# Recognizing a mixed polar and nonpolar surface with a minibinder

A surface that interleaves hydrocarbon with charged and amide groups sets a binder two tasks: to cover the nonpolar patches, and to compensate the polar groups for the water they lose. The oxidative damage protection protein of Endozoicomonas presents such a site, built from helices and loops, to a 90-residue minibinder. All structures and outcomes here are computed, so each verdict reflects a predicted interface and not a measured affinity.

Target sequence: MTRMVHCVRLKKEAEGLMVPPLPGPKGQWVFENVSQEAWTEWQIHQTRLINEKHLNLMQPEARQYLTEQMDKYFKGEAVDAADGYVPETK

Starting binder: GEEEEEEEEEYEFENEEEREEVLYWLKWQFENDYDLFISLGSPRQRRKLEELAEYIEEALETEDFKAYHKLMRRFLRMGDRVLEEWERRQ

A model of the two together, with the target as the first chain:
């Protein structure tokens, strides 16, 4: 089954998510406004942030940081780069 | 053990409500990452991810946050390799 949304990140109609990816109002907003492609892009970035910055998810500062970066991503604001990521090919 | 690391930090929750909120957050983080990595992984990678996921699920059920942290760190490193290989195919 293909569900289409107008993806605020891609600025076009694209395949949406099958279920909300987060609980509560943020999850519902993403479900209605963000495509699978854009969500996957955020997930990749989040994985890199956690790995490169050695975030301890038990720490409230780490969880708050990730929430703030996700909010910026959804709003189209600049997000932090994952430190230490260097493309291997030149 | 003989390969000890002293980077592990213990965090003690202030109350039961904080503990439950953290547990809920950790569960959602794991489930989202699991879905992503499984969808992109090769059959061999998926088998390894599924095996590790069983231990992470046990850690969540028993509320073993130290085990969760160590296992999830491994899981995210495996996931990053899945993402890198998937990106090469694109």
């Amino acid at each position: 089954m293909t569900r289409m949304v107008h993806c605020v990140r891609l600025k076009k109609e694209a395949e949406g998510l099958m279920v909300p990816p987060l609980p509560g109002p943020k999850g519902q907003w993403v479900f209605e406004n963000v495509s699978q492609e854009a969500w996957t892009e955020w997930q990749i970035h989040q994985t890199r942030l956690i790995n490169e910055k050695h975030l301890n998810l038990m720490q409230p500062e780490a969880r708050q940081y990730l929430t703030e970066q996700m909010d910026k991503y959804f709003k189209g604001e600049a997000v932090d780069a994952a430190d230490g990521y260097v493309p291997e090919t030149k | 053990g003989e390969e000890e690391e002293e980077e592990e930090e213990e965090y003690e929750f202030e109350n039961e409500e904080e503990r439950e909120e953290v547990l809920y957050w950790l569960k959602w983080q794991f489930e989202n990452d699991y879905d992503l990595f499984i969808s992109l992984g090769s059959p061999r990678q998926r088998r390894k991810l599924e095996e590790l996921a069983e231990y992470i699920e046990e850690a969540l059920e028993t509320e073993d946050f130290k085990a969760y942290h160590k296992l999830m760190r491994r899981f995210l490193r495996m996931g990053d390799r899945v993402l890198e290989e998937w990106e090469r195919r694109q």

Each mutant is made from the current lead, the best design so far. Residues belong to the binder unless assigned to the target.

## Helix 1 and the neighboring loop

Judged against the starting design, W25D confers improved predicted binding. The helix 1 tryptophan lies against target L57, R63 and L66, whereas aspartate leaves the leucines and forms a salt bridge with that arginine. Pairing the charge appears to be worth more here than covering hydrocarbon. This mutant becomes the current lead.

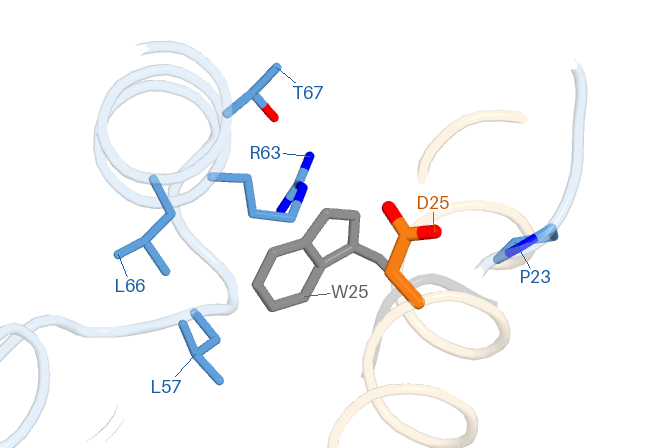
W25D beside target L57, R63 and L66, with the old side chain gray, the new one orange and target residues blue. Here and below, any dashes link polar atoms that lie close in one sampled model; the text follows the consensus of the predictions, so the two can differ.

For V22L, modelled binding stays about level with the current lead. Valine rests on target M58, and leucine keeps that contact while reaching target R63, although Y11 loses touch with target P60. The position seems to tolerate a larger aliphatic group without profiting from it, and valine stays.

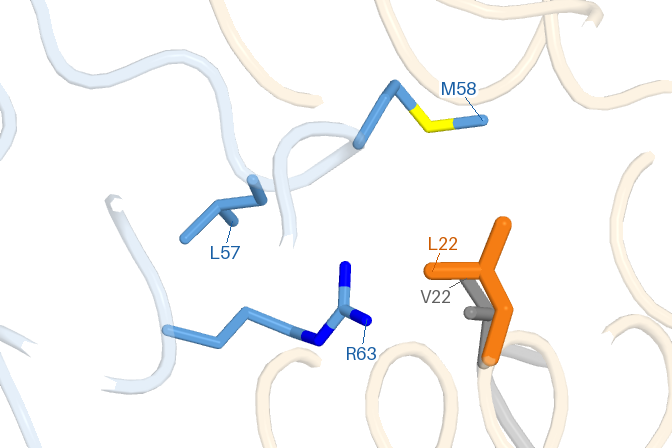
V22L with target L57, M58 and R63.

Looking at Y11H/R73L, the predicted verdict is unfavorable. In the loop, histidine retains tyrosine's contact with target M58 but not with target P60. On helix 3, arginine only grazes target N51 and H54, and leucine only grazes target L55. L26 gains contact with target M58. These small shifts do not single out a cause, and neither mutation is kept.

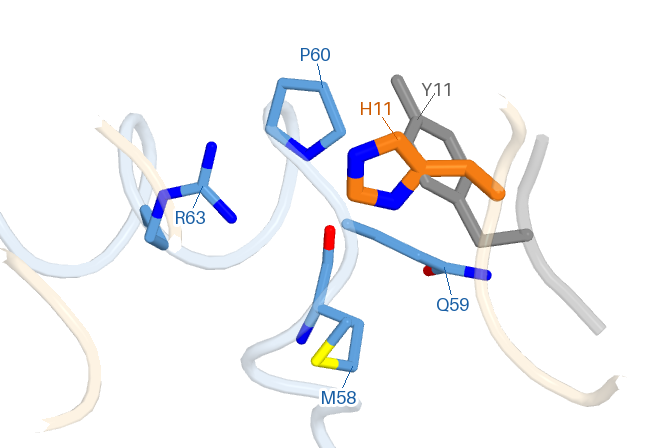
Y11H with target M58, Q59, P60 and R63.

Compared with the current lead, E9I/V22Q confers diminished binding in the model. Isoleucine gives up the loop glutamate's faint contacts with target N56 and Q59. Glutamine replaces nonpolar contact with target M58 by a hydrogen bond to its backbone. Elsewhere, D25 fits less closely against target R63, and D80 nears the like charge of target E52. Lost packing may contribute, but neither mutation is isolated, and both are dropped.

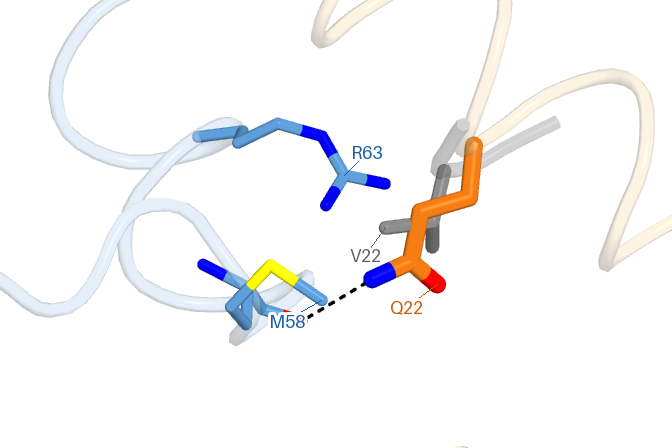
V22Q with target M58 and R63.

## Polar contacts along the target helix

With K27R/E84D/E87R, predicted binding deteriorates, and the current lead stands. Position 27 has no lasting target contact in either form. D84 makes a salt bridge to target R48, which E84 merely brushes. The bridge from E87 to the same arginine disappears, however, and R87, while touching target I44, brings a positive charge close to it. Repulsion plausibly outweighs the new pairing.

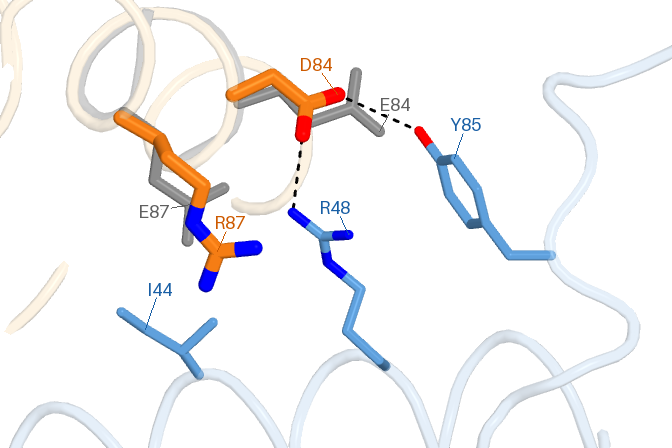
E87R and E84D with target I44, R48 and Y85.

The computed verdict on N32S/E87A is strongly unfavorable. The asparagine side chain hydrogen-bonds to the backbone of target P21. The shorter serine bonds to target Q43 instead, a residue that the binder backbone already engages at this position. Alanine removes the salt bridge to target R48. Either loss could matter, so their shares are unknown, and the mutant is set aside.

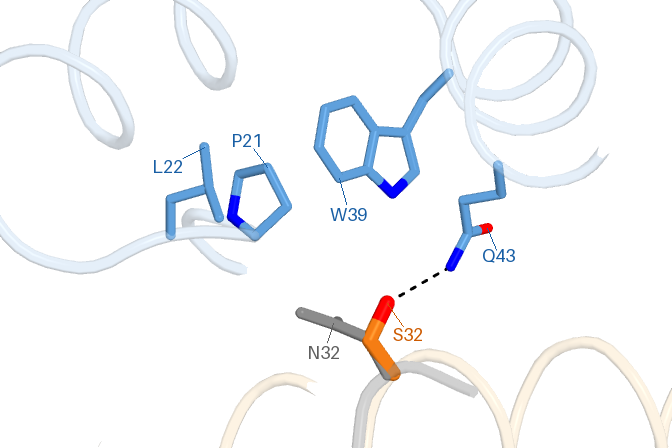
N32S with target P21, L22, W39 and Q43.

Set against the current lead, D80T/E84R is predicted to weaken binding. Threonine trades aspartate's salt bridge with target R48 for a hydrogen bond to target N51, and R84 finds no steady partner. Removing acids while adding a base near the target's arginine probably worsens the charge balance. Neither mutation is carried forward.

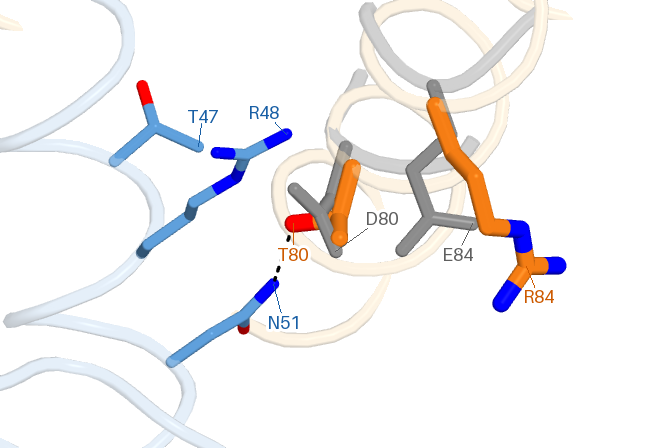
D80T and E84R with target T47, R48 and N51.

## Side chains facing the target's methionine loop

For Y11T, expected binding persists essentially unchanged. Threonine still meets target M58 but misses target P60, while L26 gains contact with target M58 and W28 with target P20. The aromatic ring thus seems dispensable, which suggests that the lost proline contact alone does not explain Y11H/R73L. The current lead keeps its tyrosine.

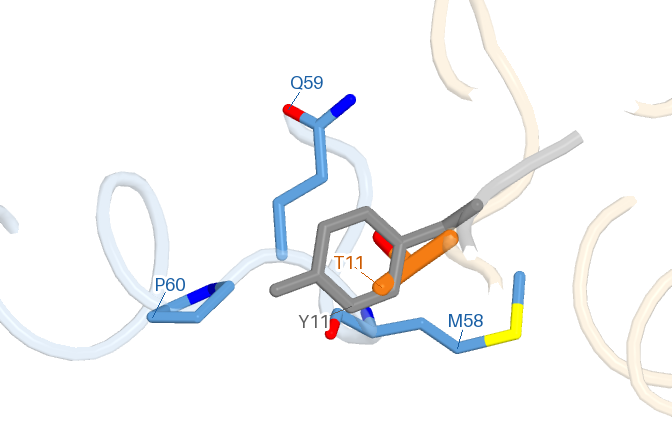
Y11T with target M58, Q59 and P60.

Looking at R73S, the modelled verdict is neutral. Arginine skims target N51 and H54, and serine skims only the asparagine. A side chain so lightly engaged apparently has little to lose by shortening. The current lead is retained.

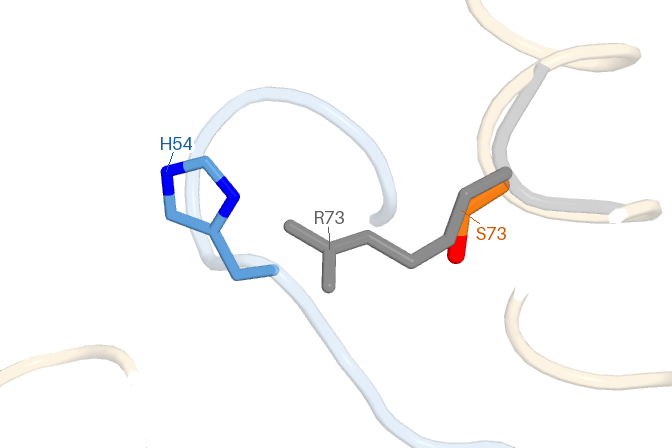
R73S with target H54.

## The joint face of helices 1 and 3

Judged against the current lead, L26A/F37Y/D80Q confers improved predicted binding. Alanine relinquishes target L57 and only brushes target M58. Tyrosine turns phenylalanine's marginal approach to target T47 into close contact and a hydrogen bond. Glutamine forfeits the salt bridge with target R48 but lies along that side chain and hydrogen-bonds to target N51 and E52. Elsewhere, Y68 meets target M58 and Y11 leaves target P60.

An amide both donates and accepts hydrogen bonds, so it may suit a spot between opposite charges better than an acid does. Credit cannot be divided among the mutations, and all three enter the current lead.

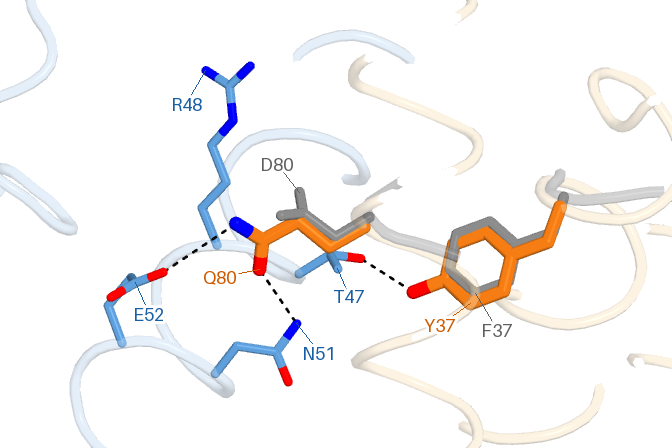
D80Q and F37Y with target T47, R48, N51 and E52.

With W28V/H69Q, computed binding improves on that new lead. Tryptophan spreads over target P21, L22 and P23, while valine touches only the last of these. Histidine rests against target N56, whereas glutamine hydrogen-bonds to it and also contacts target M58. In addition, R73 bonds to the backbone of target L55, and Y11 settles against target Q59 and P60. A closer fit along the methionine loop may more than repay the reduced coverage at position 28. Both mutations are carried forward.

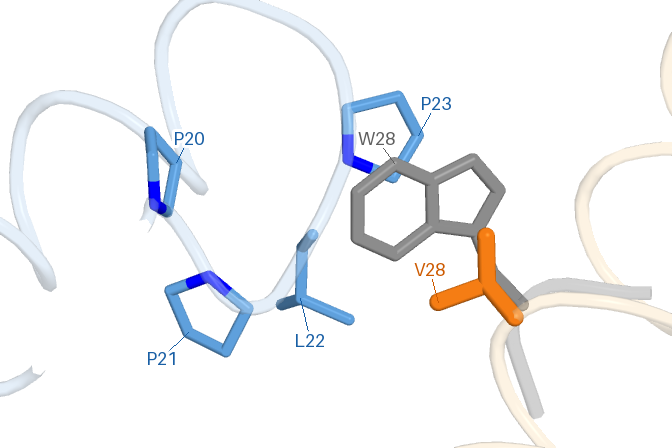
W28V with target P20, P21, L22 and P23.

The predicted verdict on D25L/R73M/Q80L is unfavorable. Each mutation exchanges polar bonding for nonpolar contact. L25 touches target P23 in place of the salt bridge to target R63, M73 meets target I50 in place of the bond to target L55, and L80 leans on target N51 without glutamine's hydrogen bonds. Q69 also shifts its bonding to the target backbone, and L83 leaves target T47. The target's polar groups are probably left less well satisfied, and the current lead stands.

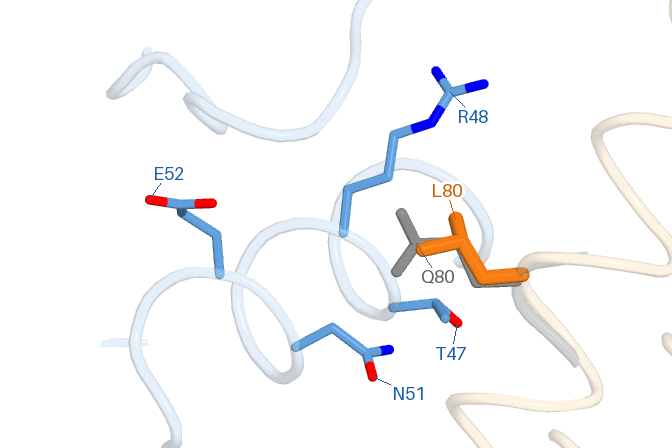
Q80L with target T47, R48, N51 and E52.

Relative to the current lead, D25W/V82I confers greatly diminished binding in the model. Tryptophan recovers its contacts with target L57, R63 and L66 at the expense of the salt bridge, and the binder sits differently on the target. Position 82 makes no steady contact as either residue. Together with the isolated W25D result, this points to the lost aspartate as the likelier cause. The mutant is discarded.

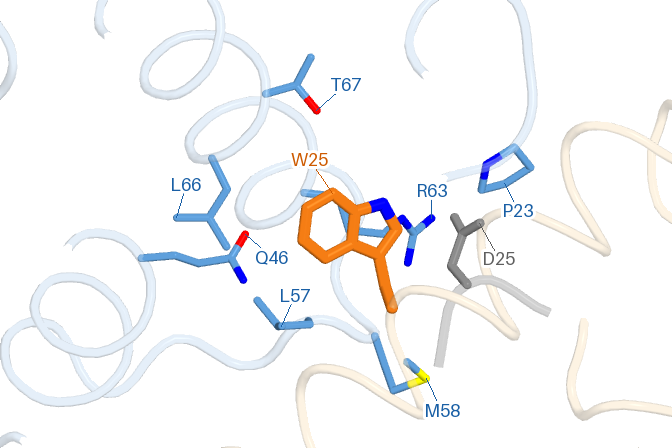
D25W with target residues including L57, M58, R63 and L66.

For E6A/R73M/L83V, predicted binding remains about the same, and the current lead is kept. Alanine loses a hydrogen bond to target H54, methionine again exchanges the bond to target L55 for contact with target I50, and valine holds target I44 but not T47. Y11 and Q29 also lose contacts, while Q69 gains hydrogen bonds to the backbone of target L55 and L57, perhaps in compensation. Since R73M is tolerated here, positions 25 and 80 become the stronger suspects in D25L/R73M/Q80L.

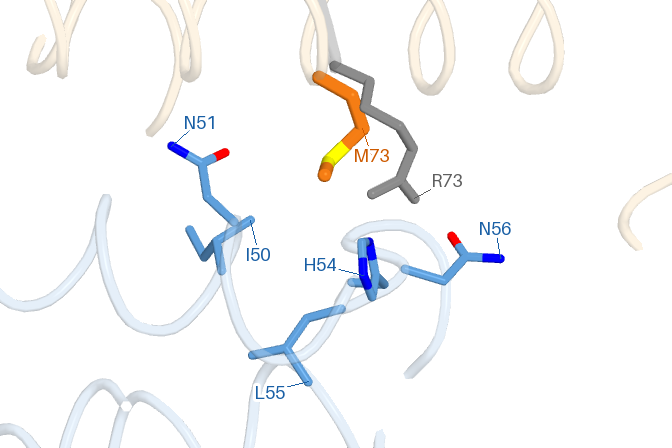
R73M with target I50, N51, H54, L55 and N56.

## The aliphatic side chains of helix 1

Looking at L36N, the computed verdict is strongly unfavorable. Leucine lies against target Q43. Asparagine keeps that contact and adds hydrogen bonds to target W39 and Q43, but the N32 backbone loses its bond to target Q43, and R73 its bond to target L55. The new bonds may fail to repay the cost of dehydrating an amide and disturbing its neighbors. This mutation alone accounts for the large decline, and leucine stays.

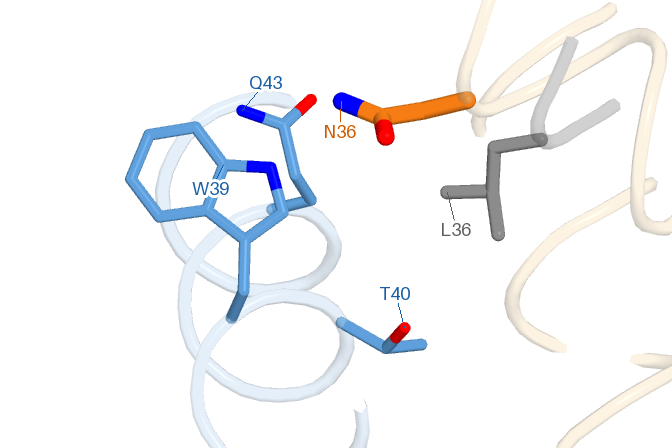
L36N with target W39, T40 and Q43.

Compared with the current lead, V22N/V28A confers weaker predicted binding. Asparagine stays against target M58 and hydrogen-bonds to its backbone and to target R63, while alanine scarcely reaches target P23. Q69 loses contact with target M58, and R73 with the backbone of target L55. As in E9I/V22Q, an amide at position 22 accompanies a decline despite new bonds, though the uncovered proline could equally be responsible. Neither mutation is kept.

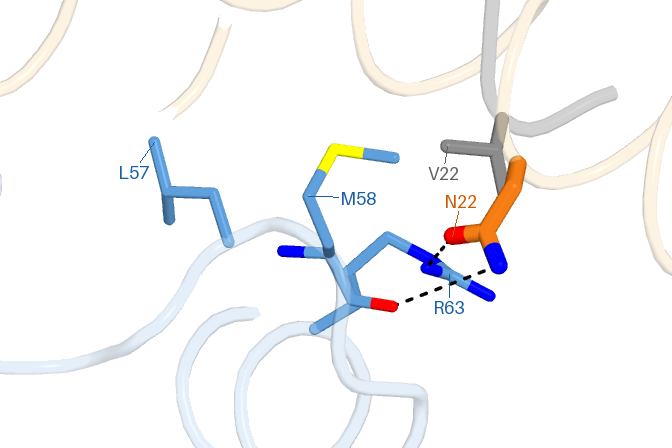
V22N with target L57, M58 and R63.

With V28Y/Q69I, modelled binding deteriorates. Tyrosine covers target P21, L22 and P23, much as tryptophan does. Isoleucine touches target N56 and M58 but cannot make glutamine's hydrogen bond, and R73 loses its bond to target L55. This roughly reverses the chemistry of W28V/H69Q, supporting the pairing of valine with glutamine without showing which matters more. The current lead stands.

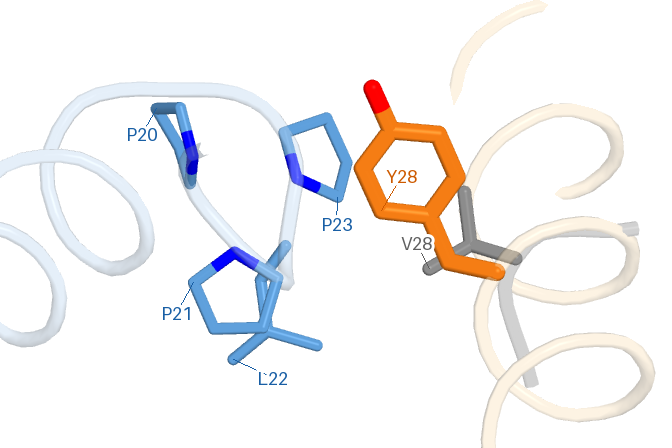
V28Y with target P20, P21, L22 and P23.

## The interface as a whole

The best design carries W25D/L26A/W28V/F37Y/H69Q/D80Q. It is predicted to bind far better than the starting design, and its interface is modelled with confidence.

Final binder: GEEEEEEEEEYEFENEEEREEVLYDAKVQFENDYDLYISLGSPRQRRKLEELAEYIEEALETEDFKAYQKLMRRFLRMGQRVLEEWERRQ

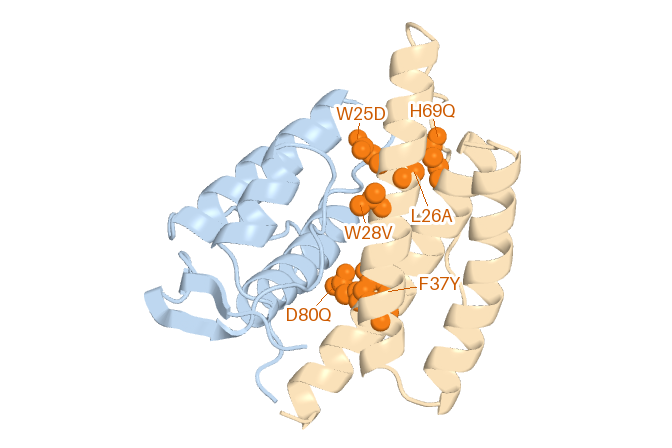
The whole final complex, with the target pale blue, the binder pale orange and side chains that differ from the start as orange spheres.

The predictions most clearly favor aspartate at position 25, paired with target R63, and leucine at position 36, against target Q43, since single mutations support both. Evidence from combined mutations favors glutamine at 80 for target N51 and E52, glutamine at 69 for target N56, tyrosine at 37 for target T47, and asparagine at 32 for the backbone of target P21. Aliphatic groups appear to suit the nonpolar patches: valine or leucine at 22 against target M58, and valine at 28 against target P23. Y24, F65, Y68 and L76 supply further packing but are untested, while positions 11 and 73 tolerate small polar residues in the backgrounds tried.

The predictions disfavor tryptophan at 25 and asparagine at 36. Less certainly, they argue against amides at 22, purely nonpolar side chains at 25, 69 and 80, and replacing the acids at 84 and 87 with neutral or positive groups near target R48. Overall, they favor polar side chains that meet a complementary partner while leaving the neighboring packing and backbone hydrogen bonds intact.